Designing a minibinder against acylphosphatase

How does a small helical protein grip a site made largely of loops and helix, where exposed backbone lies among small nonpolar side chains, an arginine and a histidine? That is the problem posed by this acylphosphatase from Pseudomonadota. Every structure and binding effect described here comes from computation rather than experiment.

Target sequence: MNTSPAVRRLLVSGLVQGVGYRHATTVVAARLAVHGWVRNLADGRVEVAVWGEAEAVARLIAWTRQGPPAGRVDGVLVEEGPAAWSGAATGFVQRPTAAGPEAL

Starting binder, 71 residues: MPTLEEVLREIREEVEGAPYREDGEENFRHVRRTGDLTPLIRFLLTMAVYSPSPAYRRFIERLKRIRRRRQ

Backbone model:
Amino acid sequence: MNTSPAVRRLLVSGLVQGVGYRHATTVVAARLAVHGWVRNLADGRVEVAVWGEAEAVARLIAWTRQGPPAGRVDGVLVEEGPAAWSGAATGFVQRPTAAGPEAL
Amino acid sequence: MPTLEEVLREIREEVEGAPYREDGEENFRHVRRTGDLTPLIRFLLTMAVYSPSPAYRRFIERLKRIRRRRQ
């Protein structure tokens, strides 16, 4: 029984920048009613923070392994995110490019 | 038949004010620096799926014609 929100950090590698991955992620996240953000990292990966209902979060993770048709996902590292993310904001947005992943 | 510059201008206008405007600008810079249209076409293919605007399919068609003529 999963009554608490799932909170995850994803690191996506592959041909994932410059192909519209971030925008596609926001559209899928909105359809699933999950919250969080997505951004590029300077090393070429995409970072996702996502929280929400556990099955909806799992569906977003599954989508991130596929990505948009014009991209190529080589891998998705899934980590537990800090619980504080789920209390901070609602909605799902793009954030500016960062030098490295969010400290967990 | 529109020129490459005319098509790029129309694409820029279409992405203006969108949350993916910066992705668009990165791809425009790549085209101007290298002449390579393939990354821009990939970006627009994603927009054709994940944006409601019908313009992206038309932009893709025009860019593919321009790319073919350069081959």

At the start, the binder's third helix lays Arg42, Phe43, Leu45, Thr46, Met47 and Tyr50 against the target. Asp23 and Asn27 add polar contacts from the second helix, and Tyr20 reaches in from a loop. Each variant is compared with the reference, the best design so far.

1. What happens on changing the binder's aspartate 23 to glutamine? The predicted binding is about the same, and the reference stays. Asp23 forms a salt bridge with target Arg22, whereas neutral glutamine rests against that arginine and hydrogen bonds to target Gln94. The new bond may offset the lost charge pair.

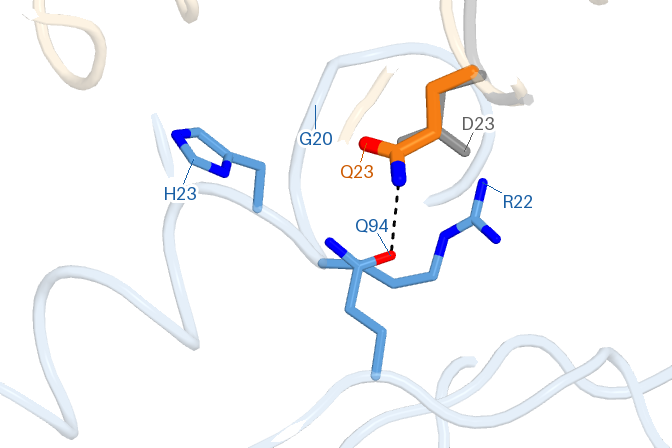
Binder aspartate 23 (gray) to glutamine (orange), with target Gly20, Arg22, His23 and Gln94 in blue. The close-ups each come from a single predicted structure, whose polar contacts are dashed; the discussion ignores those that don't recur across predictions.

2. How does phenylalanine 43 to serine fare, in the third helix? It brings a large predicted loss. The ring lies against target Gly20, while serine touches target Val19 instead. Binder Arg42 also leaves target Leu15 and Val19, and binder Tyr50 loses its backbone hydrogen bond to target His23. The ring's bulk probably helps seat the whole helix.

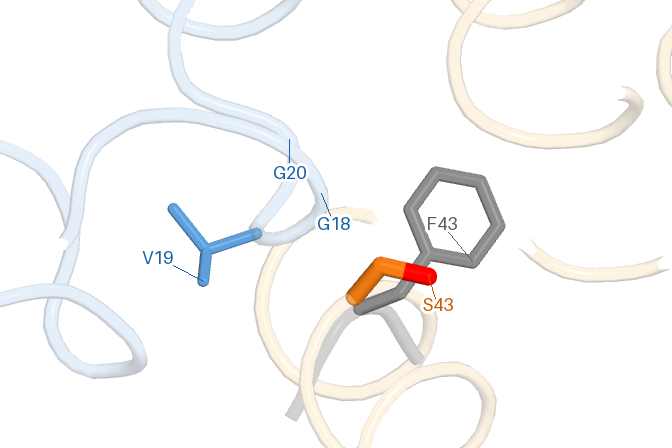
Phenylalanine 43 to serine, beside target Gly18, Val19 and Gly20.

3. What about glutamate 22 to aspartate, in the second helix? This is a predicted gain, and the variant becomes the reference. Glutamate has no steady partner, but aspartate, one carbon shorter, forms a salt bridge with target Arg22. Binder Asp23 gains contact with target Gly18 and a hydrogen bond to the backbone of Gly20, though binder Arg42 leaves target Val19. Since the charge is unchanged, its placement seems to matter.

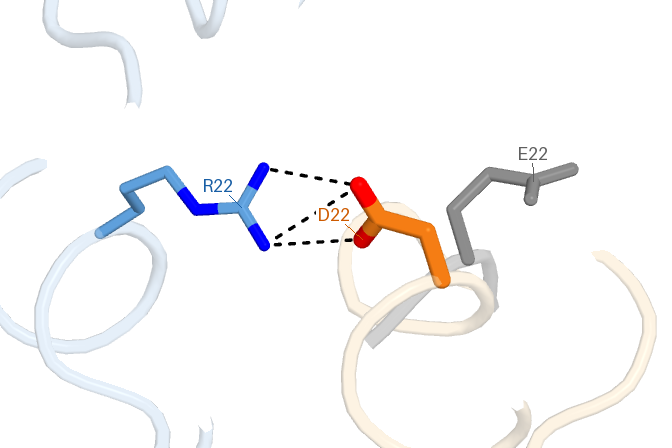
Glutamate 22 to aspartate, with target Arg22.

4. What follows from changing phenylalanine 43 to histidine? The variant is far less likely to bind, by the model. Histidine touches target Val19 and Gly20, but binder Pro19, Tyr20 and Asp22 lose their respective contacts with target Gln94, His23 and Arg22. Together with the serine result, this suggests that the position needs a large nonpolar group.

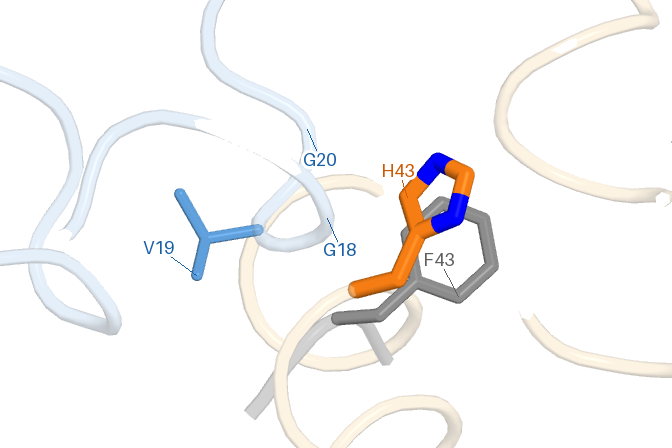
Phenylalanine 43 to histidine, beside target Gly18, Val19 and Gly20.

5. How does the binder's loop respond to proline 19 to histidine? The predicted loss is large. Proline's backbone hydrogen bonds to target Gln94, which histidine only grazes. Proline restricts backbone rotation, so it may hold the loop in a shape suited to that bond.

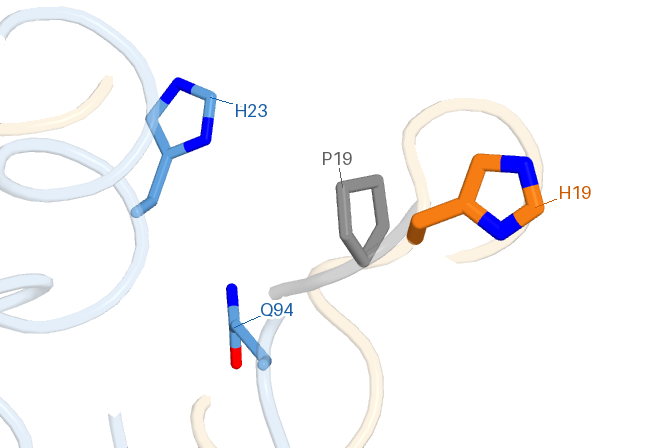
Proline 19 to histidine, with target His23 and Gln94.

6. What does threonine 46 to isoleucine do in the third helix? It makes binding far less likely, by the model. Threonine hydrogen bonds to the backbone of target Val19 and nestles against Val19, Gly20 and Pro68. Isoleucine is bulkier and lacks the hydroxyl, a plausible cause, but the variant cannot be placed reliably on the target, so its contacts are unknown.

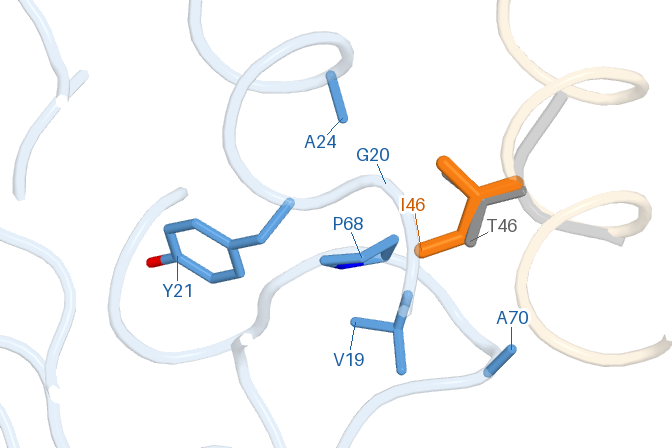
Threonine 46 to isoleucine, laid onto the earlier design's pose, among target Val19, Gly20, Pro68 and Ala70.

7. What comes of tyrosine 20 to glycine, in the loop? A predicted loss follows. Tyrosine leans on target His23, which glycine, having no side chain, scarcely reaches. Binder Pro19 picks up contact with that histidine, apparently too little to compensate, and binder Asp22 loses its salt bridge to target Arg22.

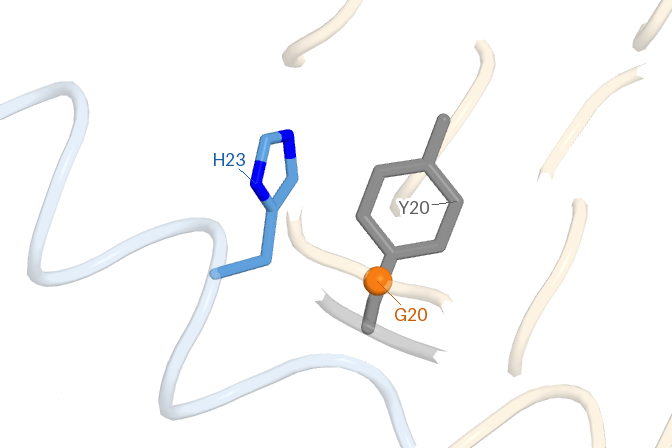
Tyrosine 20 to glycine, with target His23.

8. And aspartate 22 to tryptophan? By the model, this variant is far less likely to bind. The salt bridge to target Arg22 disappears, and the large neutral ring finds no lasting partner. Binder Pro19 and Asp23 also lose hydrogen bonds to the target, suggesting that the disturbance spreads along this stretch.

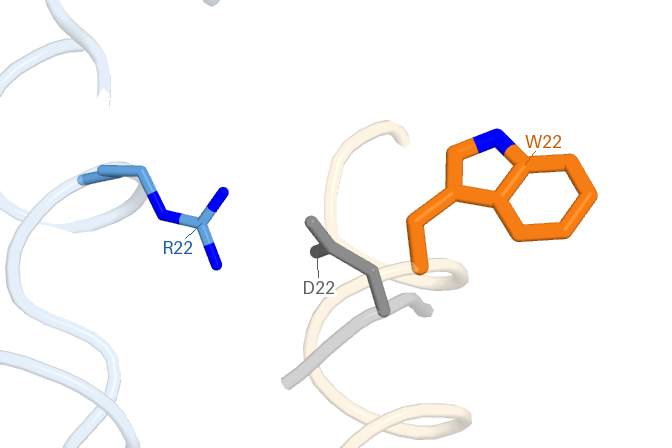
Aspartate 22 to tryptophan, with target Arg22.

9. What is the effect of proline 39 to leucine, in the third helix? It gives a predicted gain and joins Asp22 in the reference. Proline only brushes target Gly18, while leucine settles against it. Binder Arg42 regains target Val19 and hydrogen bonds to the backbone of Ala70, so the helix may sit more snugly. Meanwhile binder Glu26 replaces Asp22 as a partner of target Arg22, and binder Pro19 loses its bond to target Gln94.

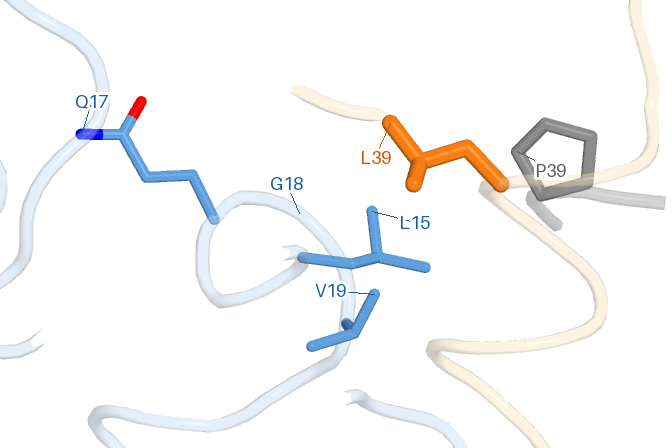
Proline 39 to leucine, near target Leu15, Gln17, Gly18 and Val19.

10. Where does arginine 42 to tyrosine lead? The prediction hardly moves, so arginine stays. Both side chains lie against target Leu15, Val19 and Ala70, though tyrosine lacks the hydrogen bond to Ala70's backbone. Among other shifts, binder Val49 meets target Pro69 and binder Leu39 leaves target Gly18. Covering the nonpolar patch may count for more than charge.

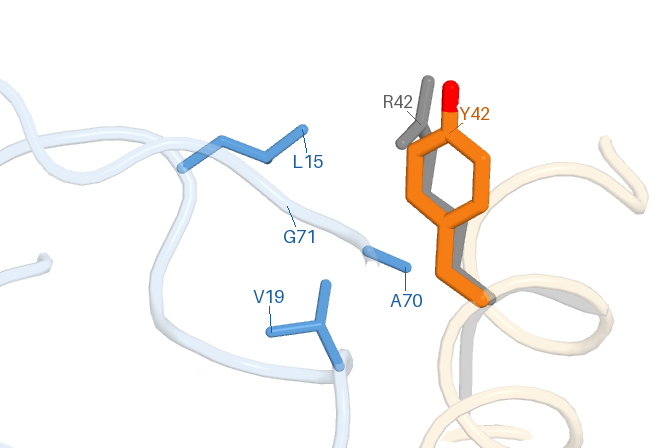
Arginine 42 to tyrosine, with target Leu15, Val19, Ala70 and Gly71.

11. How does leucine 39 to arginine compare? It is less likely to bind, by the model. Arginine gives up leucine's contact with target Gly18 and finds no stable replacement, perhaps because its charged tip prefers water. Binder Arg42 slips off target Val19, and the salt bridge to target Arg22 passes from binder Glu26 back to Asp22.

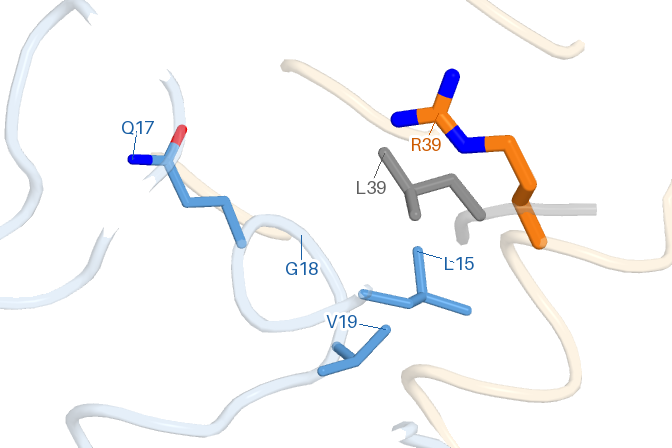
Leucine 39 to arginine, near target Leu15, Gln17, Gly18 and Val19.

12. What if the mutation is arginine 42 to lysine? Predicted binding is essentially unchanged, and the reference stands. Lysine covers target Leu15, Val19 and Ala70 and bonds to Ala70's backbone, just as arginine does. Both offer a long carbon stem ending in a hydrogen bond donor, which probably explains the tie.

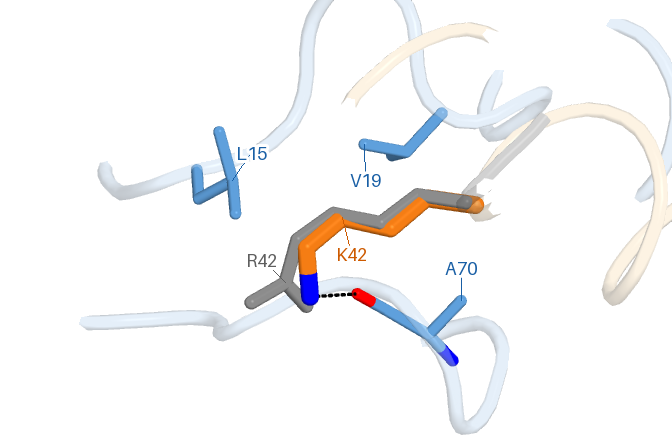
Arginine 42 to lysine, with target Leu15, Val19 and Ala70.

13. With Leu39 now in the binder, what does tyrosine 20 to glycine do? This time the predicted loss is large. Contact with target His23 again fades at this position, and binder Leu45 parts from target Ala70. Binder Pro19 gains contacts with target His23 and Gln94, but these do not appear to replace the ring.

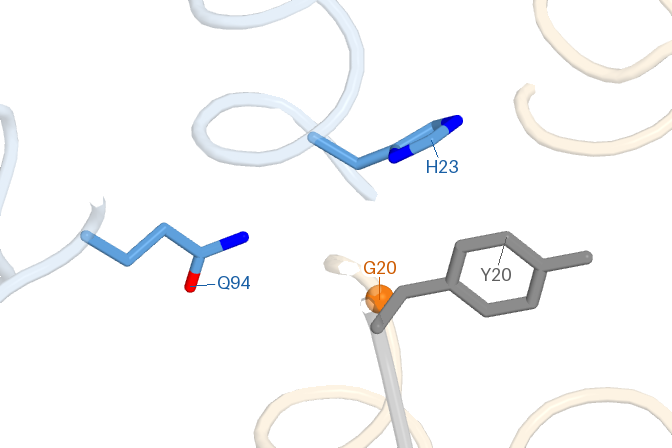
Tyrosine 20 to glycine, with target His23 and Gln94.

14. How does methionine 47 to tyrosine turn out, in the third helix? Binding becomes far less likely, by the model. Either residue touches target His23, but binder Glu26, Leu39 and Arg42 lose their respective contacts with target Arg22, Gly18 and Leu15. A rigid ring may displace the binder where flexible methionine can adapt.

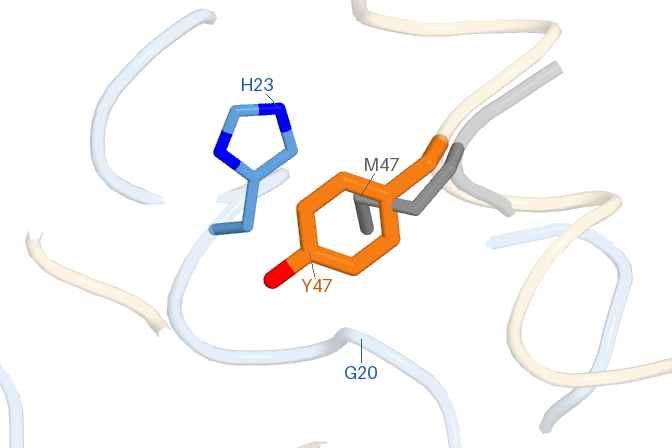
Methionine 47 to tyrosine, beside target Gly20 and His23.

15. What about tyrosine 20 to alanine? The result is a large predicted loss. Alanine still touches target His23, and binder Pro19 and Asp23 even gain hydrogen bonds, so the contacts do not explain the outcome. Alongside both glycine variants, it suggests that a small residue cannot stand in for tyrosine's broad surface.

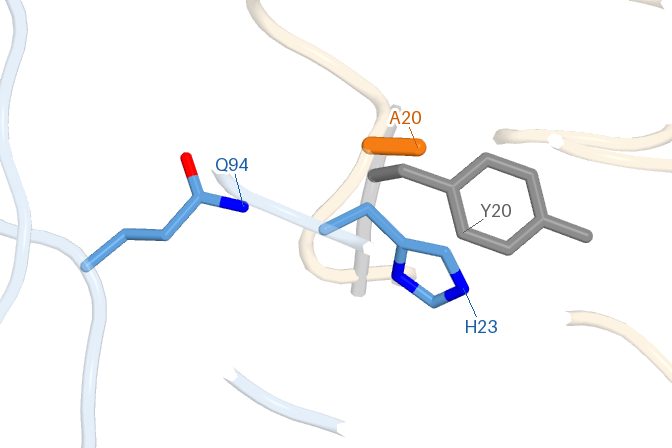
Tyrosine 20 to alanine, with target His23 and Gln94.

16. What happens when leucine 39 to proline is combined with threonine 46 to asparagine? The pair yields a predicted gain and becomes the reference. Proline gives up the contact with target Gly18. Asparagine keeps threonine's hydrogen bond to the backbone of target Val19 and adds one to that of Ala70, resting on Pro68 and Ala70 instead of Gly20 and Pro68. Binder Pro19 engages target His23 and Gln94, binder Asp22 takes over Glu26's salt bridge, and binder Arg42 loses its hydrogen bond. An amide can both donate and accept, and may suit bridging the two target loops, but asparagine is never tested alone, so the gain belongs to the pair.

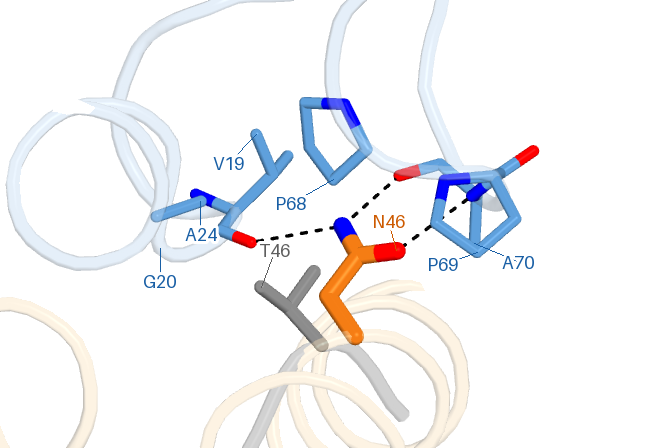
Threonine 46 to asparagine, among target Val19, Gly20, Pro68 and Ala70.

Variant 16 is the best design overall and, by the model, far more likely to bind than the start. With position 39 back to proline, it carries only glutamate 22 to aspartate and threonine 46 to asparagine.

Final binder: MPTLEEVLREIREEVEGAPYRDDGEENFRHVRRTGDLTPLIRFLLNMAVYSPSPAYRRFIERLKRIRRRRQ

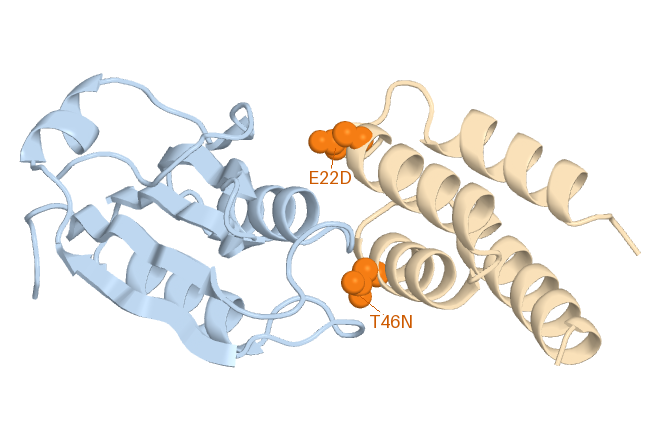
The final complex, with the target pale blue, the binder pale orange and the side chains that differ from the start as orange spheres.

What, then, does this target want? The predictions favor a helix lying across its loops, with binder Phe43 over target Val19 and Gly20, flexible Met47 beside target His23, and a compact polar residue at binder position 46 that bonds to exposed backbone. Binder position 42 accepts arginine, lysine or tyrosine, each able to cover the nonpolar patch. At position 39, leucine does best alongside Thr46, yet proline serves alongside Asn46. Binder Asn27, Leu45, Val49 and Tyr50 also line the interface, with Tyr50 hydrogen bonding to target Trp63, although no variant tests them.

Beside that helix, the predictions favor binder Pro19 and Tyr20 against target His23, and aspartate at binder position 22 facing target Arg22, while position 23 tolerates aspartate or glutamine. They argue against small residues at binder position 20, smaller polar ones at 43, histidine at 19, tryptophan at 22, arginine at 39, isoleucine at 46 and tyrosine at 47.